Interviewer: The target is a bacterial histidine kinase, or possibly one domain of it: MKGRLLIVEDEPGIRNLLAQLFRAEGYETDVAVDGEEAIVYLQEAVYDLLLMDVNMPGRTGIEVLRHQDRIGRRVRTILMTALGEKEAMEEAKRLGVVAFFGKPFDIFELKKEVTVQISHDVSG

The starting nanobody, numbered sequentially along its chain, is: QLQLVESGGGLVQPGGSLRLSCAASGFTFSSLSMAWVRQPHGKGLEYIATISGDGSDSYYSDSVKGRFTISRDNAKNTLYLQMNSLKPEDTAMYYCARLLIGSYGVKVYKGQGTQVTVSS

Predicted starting complex, target first:
């Protein structure tokens, strides 16, 4: 198994396409529809990488990351959205974000970045 | 203006083969990833294959993996789909496409399509 991913995305078309792609690539992949569901998955399992949209109804992607930081369970994260302000980007990096993908983006570029980030964590 | 023109569809028996082509114009083809999507009659779009801009990497859905091959010829601005071991469930309109992950959903820029019908 190449690794374990959690995808957090409220738009069903995007969520389904991403899950299909990464499962076909051999990743063990769970999907969450919002920030609250993401926290439940993160409590129940260890993920190598979190792929998360920031702009979600209710608990935002940044709020998920802050929650994980407060409980000492940071997870390496790729954010799918452009943060507009330098301070917000700096906070995201402190919380474990390793890459940013501003919409619209090419799904193949996200696939390449996931490969890079998963191969970086080779200890185990 | 970006234009995508699919061709090569037709009627074929189960187990048969077809090669689809897509002529691209109006953009720098070699810098962009491309995809094939299909739409069975009365159903939504199904994502089936993607290839990187330089052709070095590709992805296939489980429904076609091992039977279909996506390729591109950047000198001819042409995308291909080689379809082998065709099944009746492969019957659909096939589209050459550019896919982008957008703010409000997946953005699909596709041509008019070419019909593939697999029937005995």
């Amino acid at each position: 198994m190449k690794g374990r991913l959690l995808i957090v995305e409220d738009e069903p078309g995007i969520r389904n396409l991403l899950a299909q792609l990464f499962r076909a690539e051999g990743y063990e992949t769970d999907v969450a529809v919002d920030g609250e569901e993401a926290i439940v998955y993160l409590q129940e399992a260890v993920y190598d990488l979190l792929l998360m949209d920031v702009n979600m109804p209710g608990r935002t992607g940044i709020e998920v990351l802050r929650h994980q930081d407060r409980i000492g369970r940071r997870v390496r994260t790729i954010l799918m959205t452009a943060l507009g302000e330098k301070e917000a980007m700096e906070e995201a990096k402190r919380l474990g974000v390793v890459a940013f993908f501003g919409k619209p983006f090419d799904i193949f570029e996200l696939k390449k970045e996931v490969t890079v980030q998963i191969s970086h964590d080779v200890s185990g | 203006q970006l234009q995508l023109v699919e061709s090569g569809g037709g009627l074929v028996q189960p187990g048969g083969s077809l090669r689809l082509s897509c002529a691209a114009s109006g953009f720098t083809f070699s810098s962009l990833s491309m995809a094939w999507v299909r739409q069975p009659h009365g159903k939504g779009l199904e994502y089936i294959a993607t290839i990187s801009g330089d052709g070095s990497d590709s992805y296939y859905s489980d429904s076609v993996k091992g039977r279909f091959t996506i390729s591109r010829d950047n000198a001819k601005n042409t995308l291909y789909l080689q379809m082998n071991s065709l099944k009746p469930e492969d019957t659909a309109m096939y589209y050459c496409a550019r896919l982008l992950i957008g703010s409000y959903g997946v953005k699909v820029y596709k041509g008019q399509g070419t019909q593939v019908t697999v029937s005995s």

Designer: All structures and binding effects here are computed predictions, not measurements.

Interviewer: Is my colleague right that the binder variant with I101L and G105S binds more poorly than the starting sequence?

Designer: Yes, it is predicted to bind far more poorly. Binder Ile101 rests against target Ile14, Phe105 and Ile107 and shares a backbone hydrogen bond with Phe105, while binder Gly105 grazes target Glu11 and Ile14. The variant has no reliable pose, so neither swap can be singled out, and both are dropped.

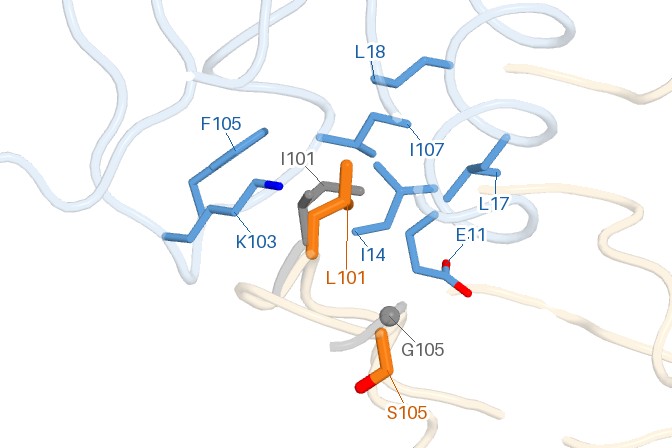
I101L and G105S near target Glu11, Ile14, Phe105 and Ile107, with old side chains gray, new ones orange and target residues blue. Only one of the repeated predictions is pictured each time, with dashes for its possible hydrogen bonds; the discussion ignores those that don't recur across predictions.

Interviewer: What are S33D, Y59D and G102N likely to do to binding?

Designer: Likely diminish it. Binder Ser33 hydrogen-bonds to target Asp106 and touches Phe108; Asp33 instead forms a salt bridge with target Lys112, close to Glu109. Binder Asp59 trades the tyrosine's contacts with target Gln20 and Ala24 for a salt bridge with Lys111, close to Glu25. Binder position 102 stays peripheral. Repulsion from those glutamates may outweigh the salt bridges and the contacts gained elsewhere. The parent sequence, our best so far, stays.

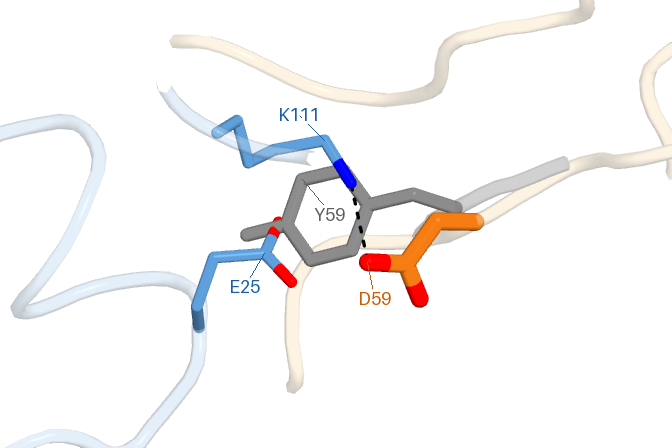
Y59D near target Glu25 and Lys111, with the old binder overlaid on the new pose.

Interviewer: What happens to binding in the L100H variant?

Designer: It likely goes down sharply. Binder Leu100 lies against target Pro104 and Asp106, and with histidine no dependable pose emerges. A more polar, rigid ring may be a poor substitute for leucine against the nonpolar proline, so leucine stays.

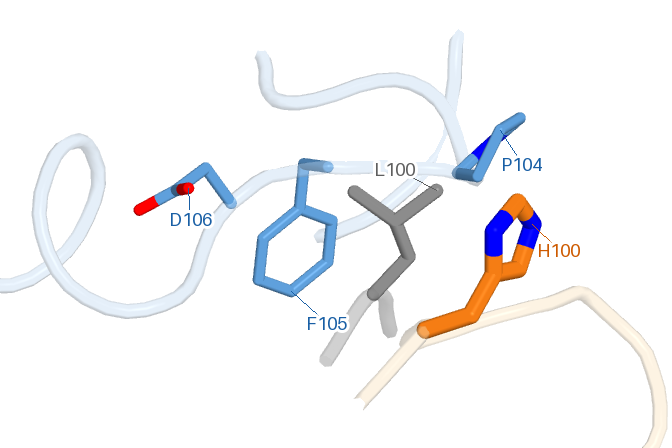
L100H beside target Pro104, Phe105 and Asp106.

Interviewer: My colleague thinks D57P with V106L binds more poorly than the parent sequence. Do you agree?

Designer: Yes, predicted binding is weaker. Binder Asp57 touches target Phe108 and forms a salt bridge with Lys111, whereas proline only brushes target Glu25. Binder Leu106 meets target Ile14 and Leu17, as valine does. The lost contacts could matter, but the pose also shifts, and neither swap is kept.

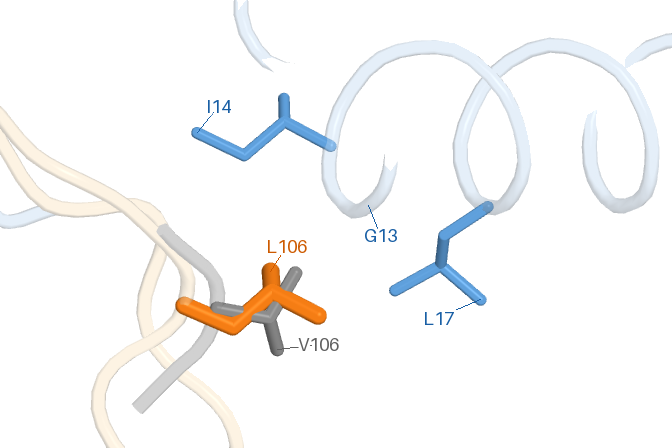
V106L beside target Gly13, Ile14 and Leu17.

Interviewer: What's S33F likely to do to binding?

Designer: Likely diminish it. Binder Phe33 reaches target Ile107 and Phe108 but gives up the hydrogen bond to Asp106, and binder Asp57 loses touch with target Phe108. Extra nonpolar bulk apparently cannot replace the small hydroxyl, so serine stays.

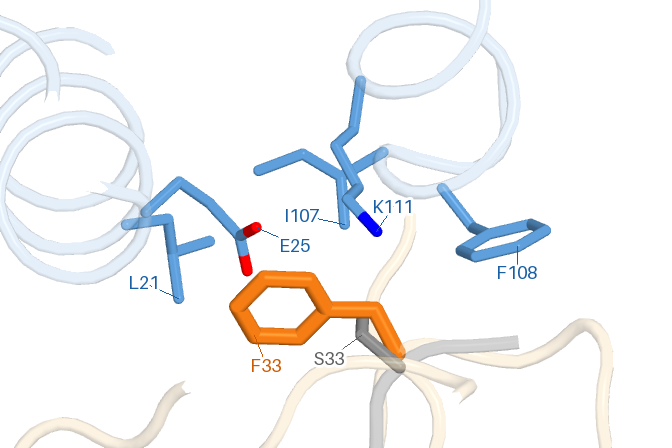
S33F near target Ile107 and Phe108, with the old binder overlaid on the new pose.

Interviewer: What happens to binding with V106I and K107L?

Designer: It likely goes up. Binder Ile106 retains valine's contacts with target Ile14 and Leu17. Binder Lys107 has no stable partner on the target, but leucine there settles against target Pro104. Added nonpolar contact plausibly helps, though I cannot divide the credit. Both swaps enter the parent sequence.

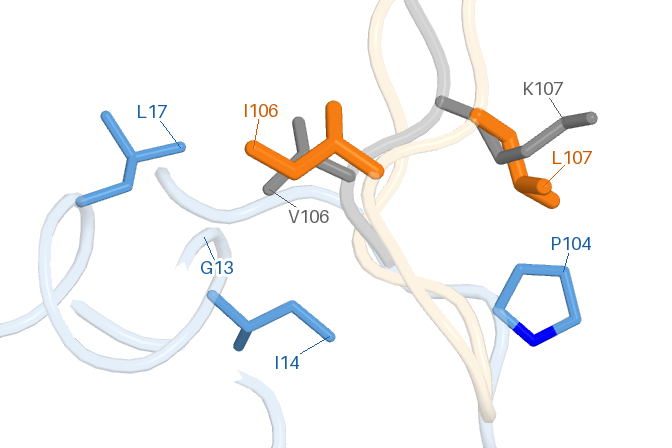
V106I and K107L with target Gly13, Ile14, Leu17 and Pro104.

Interviewer: Is it true, as my colleague thinks, that S56R binds more poorly than the parent sequence?

Designer: No, it is predicted to bind more strongly, and the swap is carried forward. Neither serine nor arginine at binder position 56 touches the target consistently, so the contacts do not explain the gain.

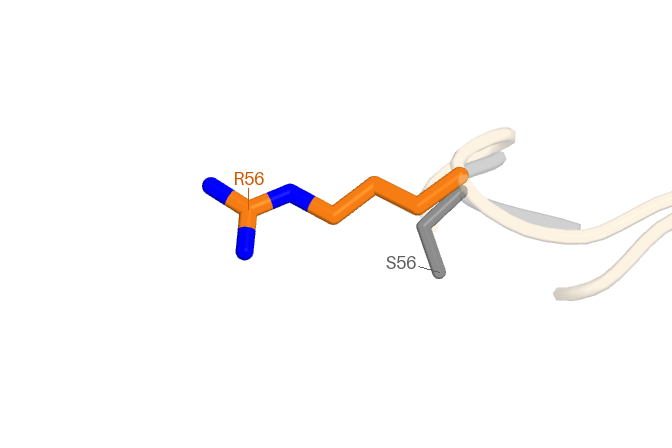
S56R, with no target residue near enough to be drawn.

Interviewer: What are S33L and S52I likely to do to binding?

Designer: Likely diminish it greatly. Binder Leu33 touches target Ile107 in place of Asp106 and Phe108. Binder Ile52 keeps serine's contact with target Phe108 and adds Leu21 and Lys111, but binder Thr50 and Asp57 both come off that ring. The larger side chains may crowd this area, and both are rejected.

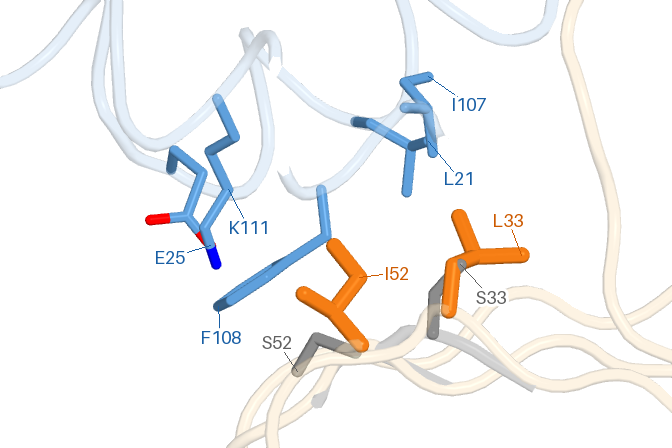
S52I and S33L near target Leu21, Ile107, Phe108 and Lys111, with the old binder overlaid on the new pose.

Interviewer: What happens to binding with G102E and G105Q?

Designer: It likely falls steeply. Binder Gly102 skims target Ile14, Lys103 and Pro104, and binder Gly105 skims target Glu11 and Ile14. With both replaced, the binder cannot be placed with confidence. The loop may need glycine's small size or flexibility at one or both sites, and both glycines remain.

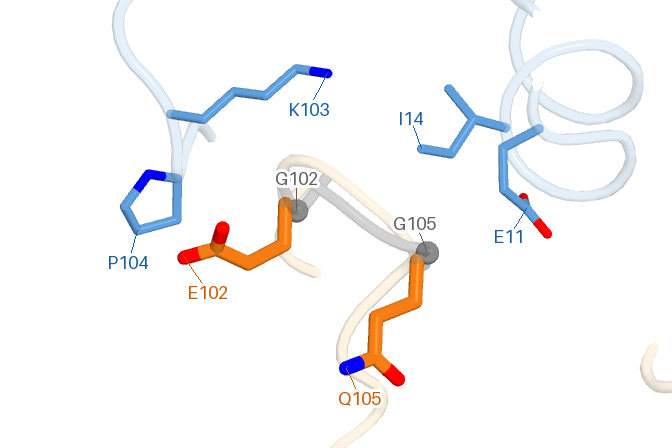
G102E and G105Q near target Glu11, Ile14, Lys103 and Pro104.

Interviewer: My colleague expects Y104W with G105R to bind more poorly than the parent sequence. What is your opinion?

Designer: The prediction agrees with your colleague. Before and after, binder position 104 only grazes target Glu11, and position 105 grazes target Glu11 and Ile14. Elsewhere, binder Asp57 loses target Phe108 and binder Ile101 loses target Ile107. Bulk at the edge may unsettle more central contacts, and the pair is dropped.

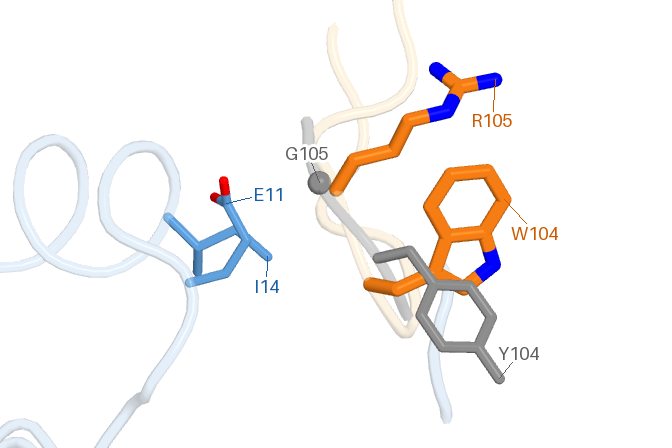
G105R and Y104W near target Glu11 and Ile14.

Interviewer: What are S33T, Y59F and S103G likely to do to binding?

Designer: Likely enhance it. In the current parent sequence, binder Tyr59 touches target Leu21, Ala24, Glu25, Phe108 and Lys111, with a hydrogen bond to Glu25. Phenylalanine, lacking the hydroxyl, sits in a more nonpolar patch of target Leu17, Gln20, Leu21, Ile107 and Phe108. Binder Thr33 preserves the hydrogen bond to target Asp106 and the contact with Phe108, and binder position 103 still just brushes target Lys103. Binder Arg98 loses a salt bridge with target Asp106, yet all three swaps are carried forward.

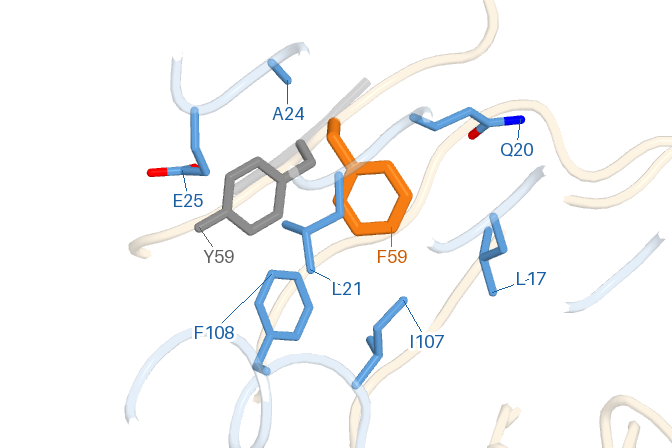
Y59F among target Leu17, Gln20, Leu21, Glu25, Ile107 and Phe108.

Interviewer: What happens to binding in the F59Y variant?

Designer: It likely goes down a long way. Binder Tyr59 regains its hydrogen bond to target Glu25 and touches Leu21 and Lys111, but leaves target Leu17, Gln20, Ile107 and Phe108. This swap isolates position 59 and suggests that burying the ring is worth more than that hydrogen bond. Phenylalanine stays.

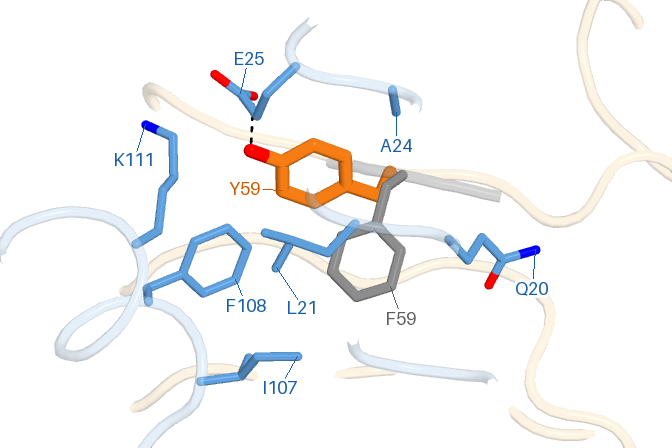
F59Y among target Leu21, Glu25, Ile107, Phe108 and Lys111.

Interviewer: Is my colleague right that the variant with T33M, T50W and D57S binds more poorly than the parent sequence?

Designer: Yes, computed binding is much weaker. Binder Met33 touches target Ile107 and Phe108 without bonding to Asp106. Binder Trp50 meets target Leu17 and Ile107 instead of Phe108, and binder Ser57 loses both that ring and the salt bridge with target Lys111. Binder Phe59 also comes off target Leu17 and Ile107, perhaps displaced by the tryptophan, and binder Leu107 leaves target Pro104. None of these swaps is kept.

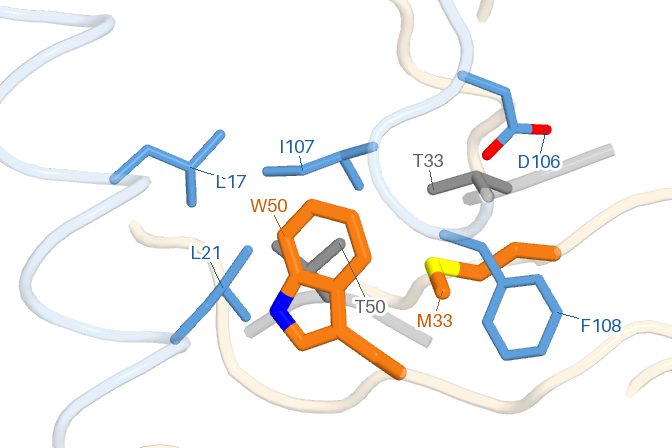
T33M and T50W near target Leu17, Asp106, Ile107 and Phe108.

Interviewer: What are T50Y, D57V and G102R likely to do to binding?

Designer: Likely diminish it severely. The swaps replace binder Thr50 and Asp57 beside target Phe108, remove the charge that pairs with target Lys111, and put a long side chain at binder position 102. No trustworthy pose results, so the cause is unresolved and the parent sequence stands.

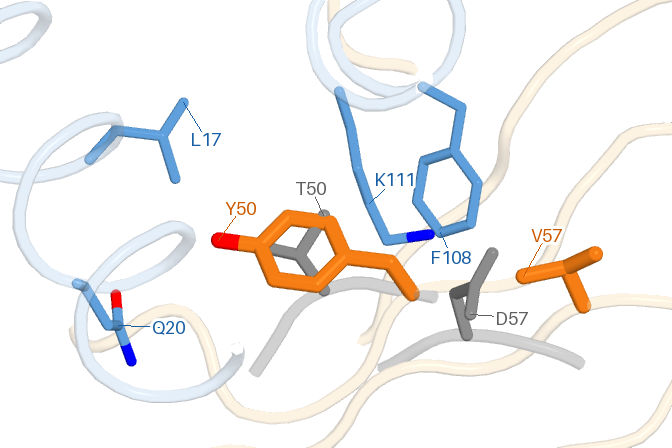
D57V and T50Y near target Leu17, Gln20, Phe108 and Lys111.

Interviewer: What happens to binding with D57Y, F59Y and G102D?

Designer: It likely drops heavily, and there is no convincing pose to inspect. F59Y is already unfavorable alone. Losing binder Asp57's salt bridge with target Lys111, or binder Gly102's flexibility, may add to the cost. All three swaps are discarded.

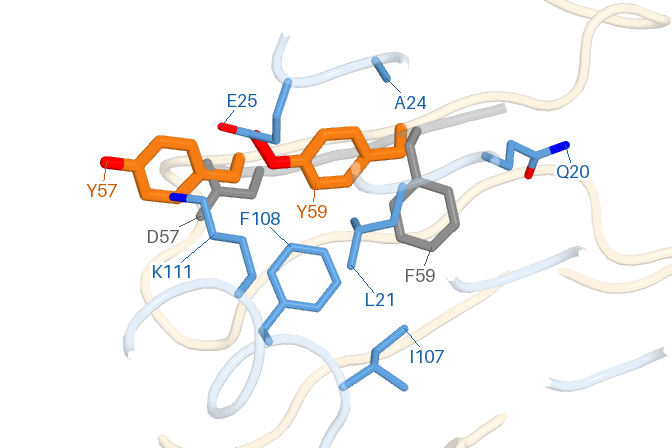
F59Y and D57Y near target Leu21, Glu25, Phe108 and Lys111.

Interviewer: Which sequence is best overall?

Designer: The one carrying S33T, S56R, Y59F, S103G, V106I and K107L, which has a confidently modelled interface and is predicted to bind far better than the start: QLQLVESGGGLVQPGGSLRLSCAASGFTFSSLTMAWVRQPHGKGLEYIATISGDGRDSFYSDSVKGRFTISRDNAKNTLYLQMNSLKPEDTAMYYCARLLIGGYGILVYKGQGTQVTVSS

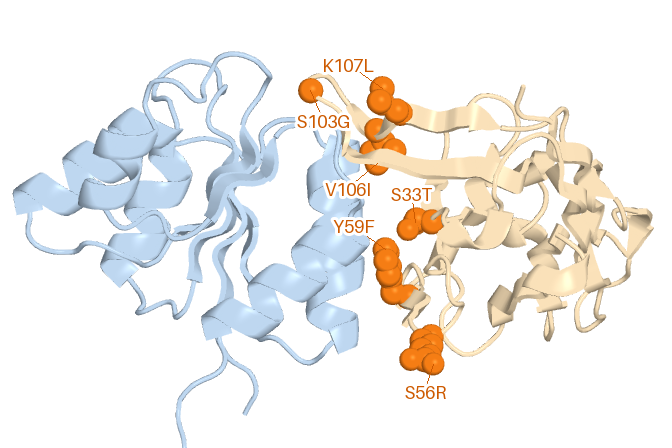
The whole final complex, with the target pale blue, the binder pale orange and side chains that differ from the start as orange spheres.

Interviewer: What does this target want from a binder?

Designer: The predictions favor nonpolar side chains over its helices and neighboring loop. Binder Phe59 covers the patch around target Leu17, Leu21, Ile107 and Phe108. Binder Ile101 and Ile106 cover target Ile14, while binder Leu100 and Leu107 meet target Pro104. Hydrogen bonds involving the backbone link binder Ile101 to target Phe105 and binder Tyr47 to target Gln20.

Around target Phe108, they favor compact binder residues: Thr50, Ser52, a small hydroxyl side chain at 33 for target Asp106, and Asp57 for target Lys111. Binder Arg56 is favored too, for no visible reason.

They disfavor tyrosine at binder position 59, histidine at 100 and bulk at 33. Enlarging binder positions 50 or 52, or replacing Asp57, Ile101, Gly102 or Gly105, also looks risky, though that evidence comes only from combined swaps.